# Nanobody substitutions against an EFTu/EF1A C-terminal domain protein

The target is a translation elongation factor EFTu/EF1A C-terminal domain-containing protein from Bacteroidota.

Target sequence: METKQADFIATLTYRTKEQGGRKTAAVSGYRPQVKFDFDEMQTSGQQTFIDRKLVFPGDTVDAEIKIIAVEYFENKLTEGMEFKFMEGPTTIGTGKIKHILNERLKKASR

Starting nanobody, numbered sequentially rather than by an antibody scheme: QVQLQESGGGLVQPGSSLRLSCAASGFTFSIHDMHWVRQAPGKGPEWVSSIDNKGRTTNYATSVKGRFSISRDNPSKTLYLQMNSLRPEDSAVYYCAAQHLGFFNPYGGVIKYRGQGTQVTVSS

This is the structural model for those sequences.
């Protein structure tokens, strides 16, 4: 049995084909690299789409995101934070954190 | 050369049935999950149904559940969509689409191939 809880929920905006995004749809389980502005490090971020089976280039969708390298991003994420998701050097889309579910990732209030 | 060729579309009255076929060639059909996607004029594509590579698990969009039935025949490399109780809202170009199971895709779940489509028009 794998971890049931995603790390956060994000609103994803997929680039169109014309903007340089994917040519074909993504399916839940798609795990491009996630890049946050505060860090050069990228991590695999699996997307599980809410209320959709396929997501097409140009779509906006809410998704559960599960990242692999949680320990490197402890205490660094905030709701409303933006990120890119990538296939190698190619930006496929952008995301905005809607709800952080894994408390380890939440940036501490001071 | 990869090909997905849809057929079986046509002009029918509401309440009619149609059976769409999708003939696959140029790739290993039996290791792909398959999808039907439709697109009406002026609208974005809409997922309709899926079936896993072994034909055991099927899924349907709420708008078609109970009226449409997806199936596949791996020996003949053919995907099917049985469409019953057709409505004007079902009018669209219907495409079959192949999802690779991930062995040669480092990012996982994506559609790899799509056909040219077959037109379904439901009008009174």

All structures and outcomes here are computed, and none is confirmed by experiment.

## I111D

In the binder's CDR3 loop, I111 rests against target T24, A25, V27 and L54 and hydrogen-bonds through its backbone to T24 and A25. What does I111D do to binding?

Prediction: A large reduction, so the starting design remains the current lead. The mutant has no reliable pose. Aspartate probably suffers from placing a charge against nonpolar target side chains.

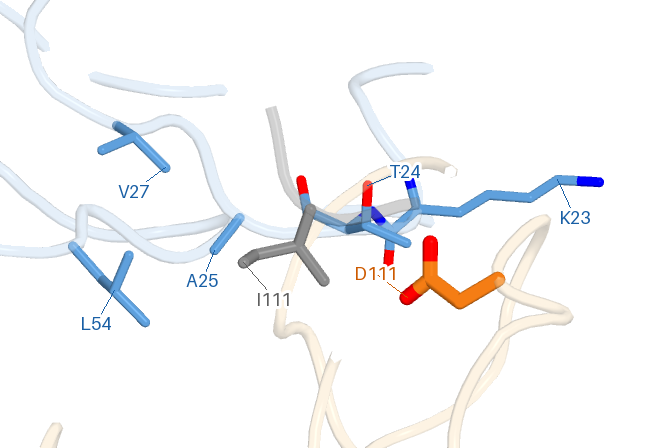
I111D overlaid on the earlier pose, with the old side chain gray, the new one orange and target T24, A25, V27 and L54 blue. In every panel, a dashed line is a polar contact in that particular model; the text counts only contacts that most of the models share.

## G109P

Binder G109, in CDR3, shares a backbone hydrogen bond with target V27. A colleague expects G109P to weaken binding. Do you agree?

Prediction: No, it binds more strongly and becomes the current lead. P109 keeps the bond and adds contact with target V27 and G29. Its ring probably supplies packing that glycine cannot, while stiffening the loop.

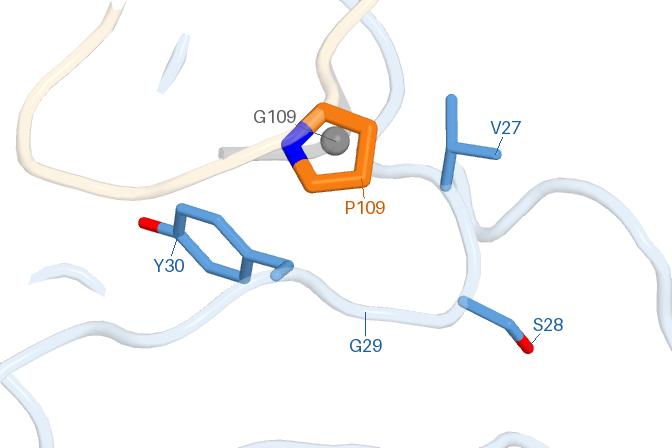
G109P beside target V27, S28, G29 and Y30.

## V110T and I111A

Binder V110 lies against target R22 and Y30, while I111 touches target T24, A25 and L54. How should V110T with I111A compare with the current lead?

Prediction: Likely much impaired, and the pair is discarded. No dependable pose emerges. Both substitutions remove nonpolar surface, but this mutant alone cannot separate their effects.

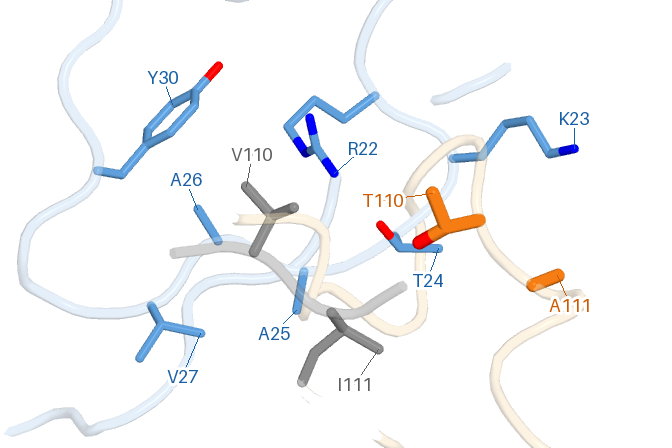
V110T and I111A overlaid on the earlier pose, near target R22, T24, A25 and Y30.

## Y107R

Binder Y107, in CDR3, contacts target Y30 and E87 and hydrogen-bonds to the backbones of R31 and G88. Would you keep Y107R or drop it?

Prediction: Drop it; binding suffers greatly. The complex is too uncertain to interpret. Arginine could in principle pair with target E87, but apparently cannot replace tyrosine's ring and hydroxyl.

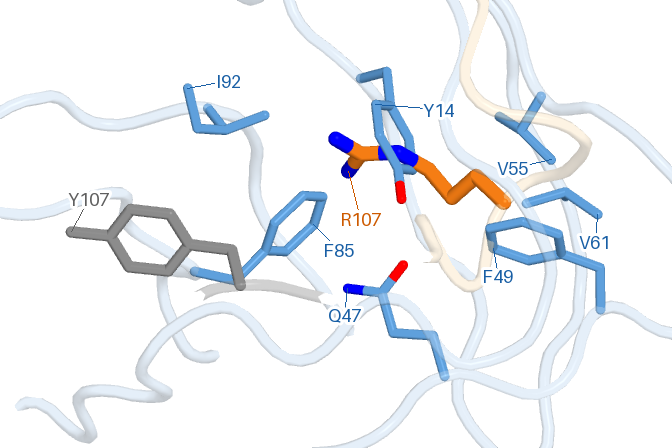
Y107R overlaid on the earlier pose, with target residues including Y14, Q47, F49 and F85.

## Y107K and V110A

Binder Y107 and V110 both touch target Y30, and reach target E87 and R22 respectively. Claim: Y107K with V110A binds about as well as the current lead. True or false?

Prediction: False; it binds far worse and is dropped. There is no trustworthy pose, though losing the ring and shortening the valine plausibly strips away packing around target Y30.

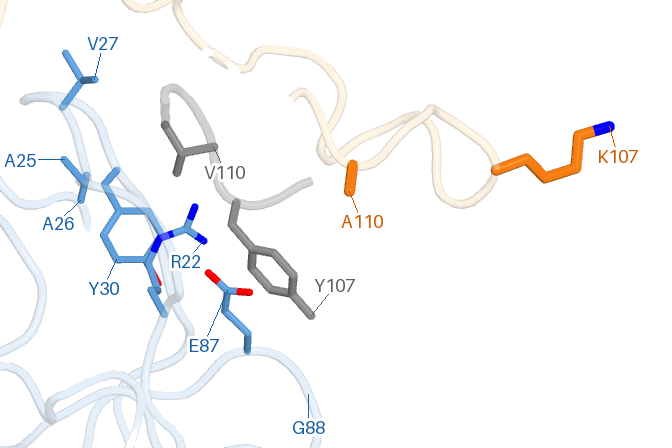
Y107K and V110A overlaid on the earlier pose, near target R22, Y30, E87 and G88.

## I111F

Binder I111 sits among target T24, A25 and L54. What is the effect of I111F, which keeps the position hydrophobic?

Prediction: A large reduction in binding, so isoleucine stays. The mutant cannot be placed reliably. Since aspartate also fails, the site probably selects for shape as well as nonpolar character.

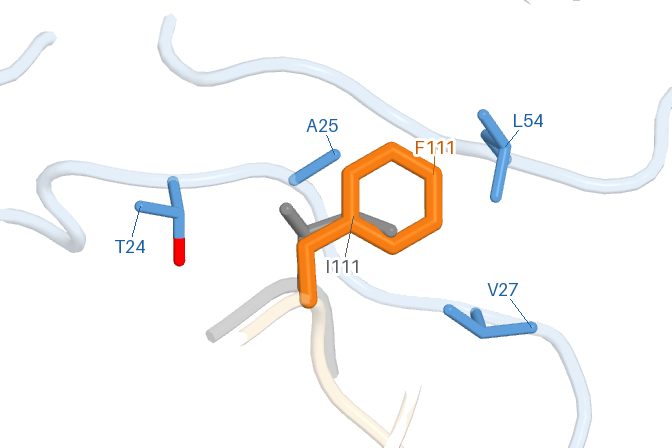
I111F beside target T24, A25, V27 and L54.

## H32R, F103E and F104E

Binder H32 in CDR1 and F103 and F104 in CDR3 make no persistent target contact. Your colleague thinks H32R, F103E and F104E together will weaken binding. Is that so?

Prediction: No, the mutant binds far more strongly and becomes the current lead. The new residues also lack steady contacts, and binder I111 stops packing against target T24, so contacts do not explain the gain. Altered charge or loop conformation might, but no single substitution can be credited.

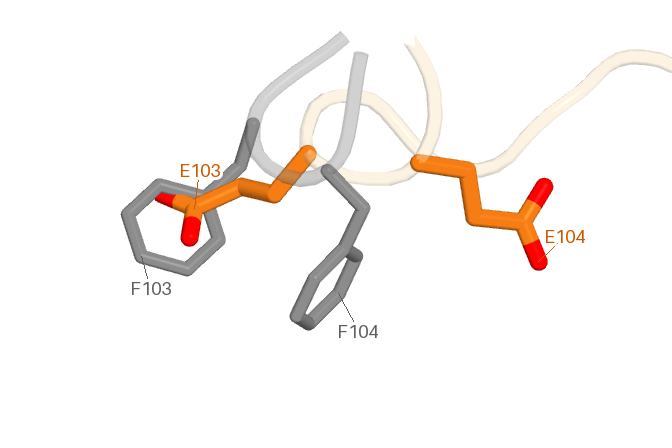
F103E and F104E, with no target residue near enough to draw.

## P109K

Binder P109 now touches target V27, G29 and Y30. What do you expect of P109K relative to the current lead?

Prediction: Binding is likely impaired, so proline stays. Lysine retains the backbone bond to target V27 but loses Y30, and binder N59 loses its packing against target K53. The more flexible residue may hold the loop less well.

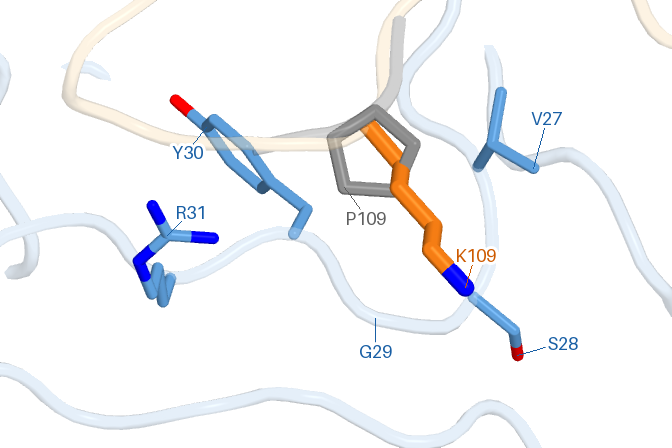
P109K beside target V27, G29 and Y30.

## P106Y and P109F

In CDR3, binder P106 grazes target R31, while P109 lies against target V27, G29 and Y30. Would you keep P106Y with P109F?

Prediction: Drop it; binding suffers badly. Y106 still only grazes target R31 and F109 loses target Y30, although binder Y107 gains packing against R31. Removing both prolines may loosen the loop more than aromatic bulk can offset.

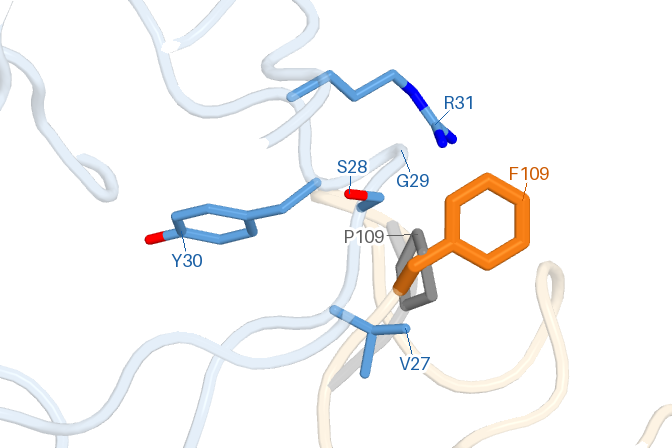
P109F beside target V27, G29, Y30 and R31.

## V110L and I111Q

Binder V110 contacts target R22 and Y30, and I111 nestles against target A25, V27 and L54. Claim: V110L with I111Q leaves binding about equal. True or false?

Prediction: False; it binds far worse and is set aside, with no credible pose. A polar glutamine on a nonpolar patch is a plausible cause, though the larger leucine may contribute.

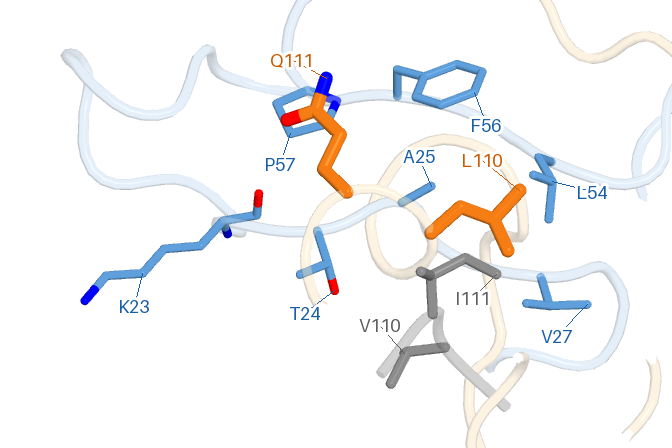
V110L and I111Q overlaid on the earlier pose, near target T24, A25, V27 and L54.

## K54G, N105S and V110G

Binder K54 in CDR2 has no lasting contact, N105 in CDR3 brushes target R31, and V110 meets target R22 and Y30. What follows from combining K54G, N105S and V110G?

Prediction: A large reduction in binding, and none is kept. Contacts at 54 and 105 are unchanged, but G110 only skims target R22 and A25 through V27, and binder P109 loses target Y30. The missing valine side chain is the likeliest cause, though it is not isolated.

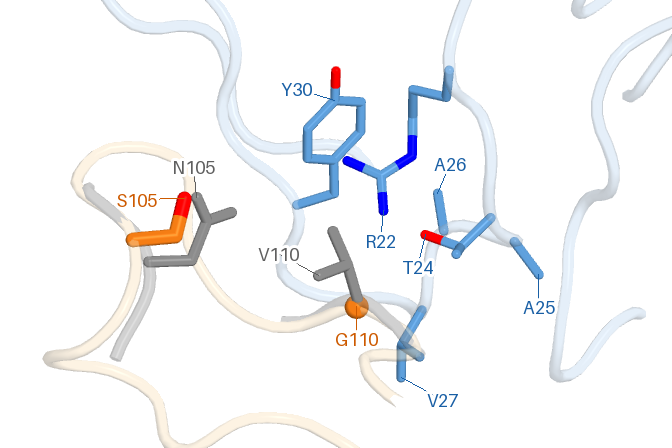
V110G and N105S with target R22, A25, A26, V27 and Y30.

## I31K and G102P

Neither binder I31 in CDR1 nor G102 in CDR3 steadily touches the target. Is a colleague justified in expecting poorer binding from I31K with G102P?

Prediction: No, the mutant binds better and becomes the current lead. Neither new residue makes steady contact. Binder I111 regains packing against target T24, while binder N59 eases off target K53. Proline may stiffen CDR3 and lysine may suit an exposed site, but their shares are unknown.

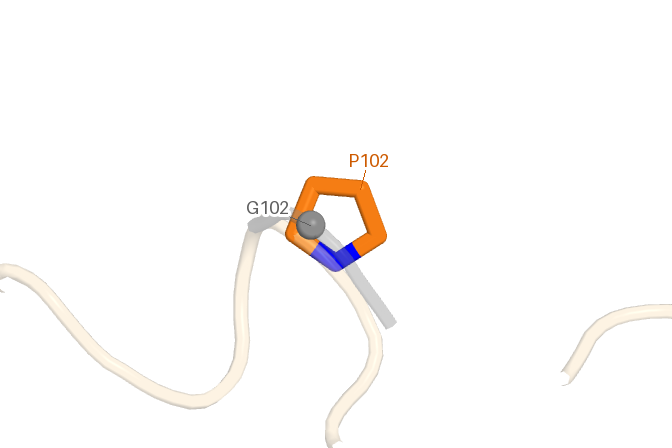
G102P, with no target residue close enough to show.

## N59W

Binder N59, in CDR2, now makes only glancing contact with target K53. How should N59W compare with the current lead?

Prediction: Binding is likely comparable, and asparagine stays. Tryptophan settles against target K53, while binder I111 loses packing against target T24. These changes may cancel, or may simply matter little.

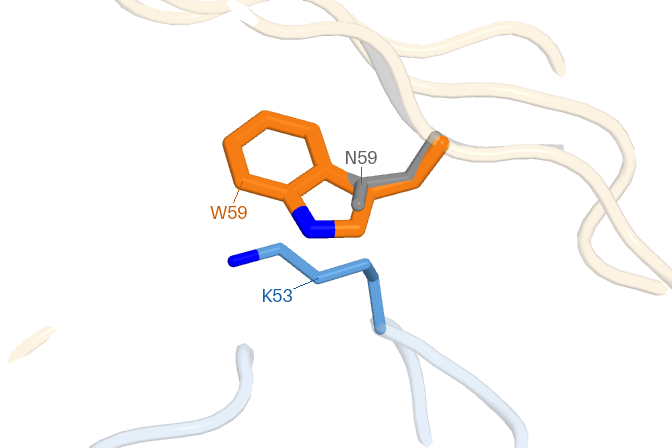
N59W beside target K53.

## V110T

Binder V110 still rests against target R22 and Y30. Would you keep or drop V110T alone?

Prediction: Either way; binding hardly shifts, and the current lead retains valine. Threonine, similarly branched, preserves both contacts, hydrogen-bonds to target R22 and reaches A26. This points to I111A as the damaging half of the earlier pair, although the background sequence differs.

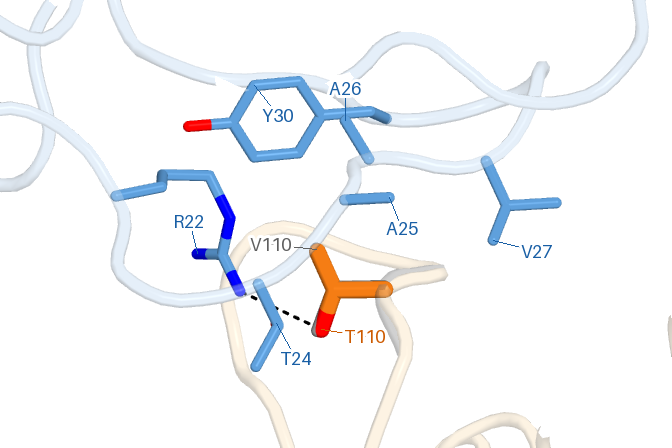
V110T beside target R22, A26 and Y30.

## Q99F

Binder Q99, early in CDR3, touches target V27. Claim: Q99F and the current lead bind about equally. True or false?

Prediction: False; the mutant binds far worse and is rejected. F99 still touches V27, but binder H35 loses target L54 and binder W47 loses target R52. The bulky ring may shift how the nanobody sits.

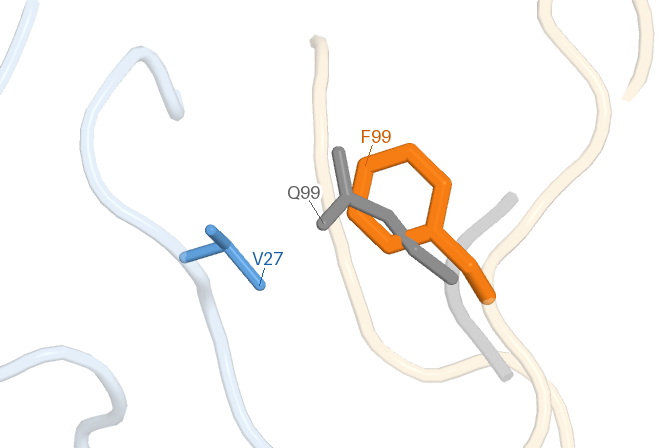
Q99F beside target V27.

## Y107Q and V110Y

Binder Y107 contacts target Y30, P32 and E87 and hydrogen-bonds to R31 and G88. Binder V110 meets target R22 and Y30. What does Y107Q with V110Y do to binding?

Prediction: A reduction, so neither is kept. Q107 retains only target R31 and E87, and Y110 only R22. Binder P109 also loses target Y30, and I111 its packing against target T24. A ring at 110 apparently cannot stand in for the ring at 107.

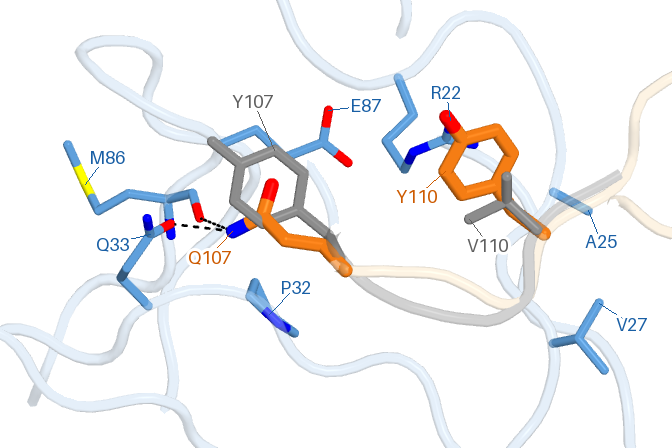
Y107Q and V110Y with target R22, V27, P32 and E87.

## K31L, K54G and Q99E

Binder K31 and K54 lack steady contacts, while Q99 lies against target V27. Your colleague expects K31L, K54G and Q99E together to bind more poorly. Do you agree?

Prediction: No, binding is comparable, and the current lead stands. L31 and G54 gain no steady contacts, and E99 still touches target V27. Glutamate probably fits where phenylalanine does not because it resembles glutamine in shape, though offsetting effects remain possible.

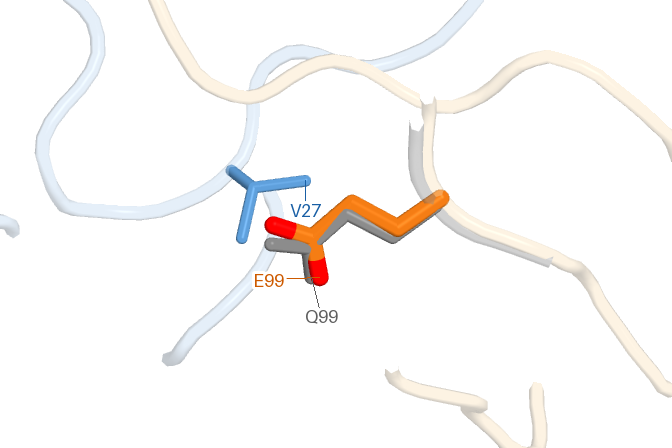
Q99E beside target V27.

## The final design and what the target favors

The best design carries I31K, H32R, G102P, F103E, F104E and G109P. Its interface is confidently modelled, and it is predicted to bind far better than the start.

Final sequence: QVQLQESGGGLVQPGSSLRLSCAASGFTFSKRDMHWVRQAPGKGPEWVSSIDNKGRTTNYATSVKGRFSISRDNPSKTLYLQMNSLRPEDSAVYYCAAQHLPEENPYGPVIKYRGQGTQVTVSS

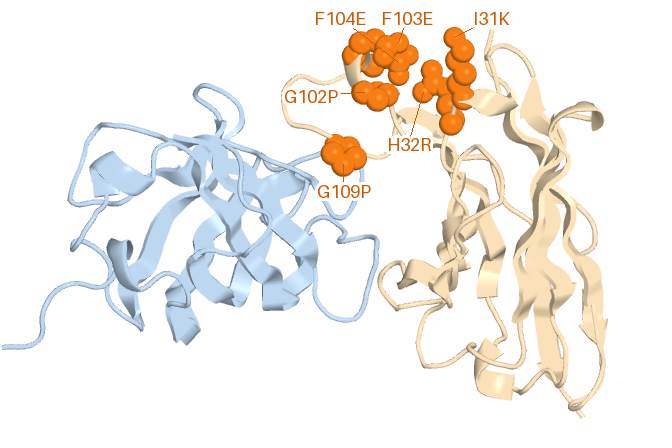
The final complex, with the target pale blue, the binder pale orange and side chains that differ from the start as orange spheres.

The predictions favor a CDR3 that pairs its backbone with target A25, V27 and R31 and packs around Y30. In the binder, that means tyrosine at 107, proline at 109, a small branched valine or threonine at 110, and isoleucine at 111. A glutamine-sized side chain suits position 99. Binder H35 and W47 meet the target's R52 to L54 stretch, and framework V37 and P45 cover target F56, though these positions are untested.

Away from direct contacts, the predictions favor R32, E103 and E104 as a group, and K31 with P102 as a pair. They disfavor charged, polar or aromatic replacements at 111, loss of the tyrosine at 107 or the proline at 109, phenylalanine at 99, and probably removal of the side chain at 110.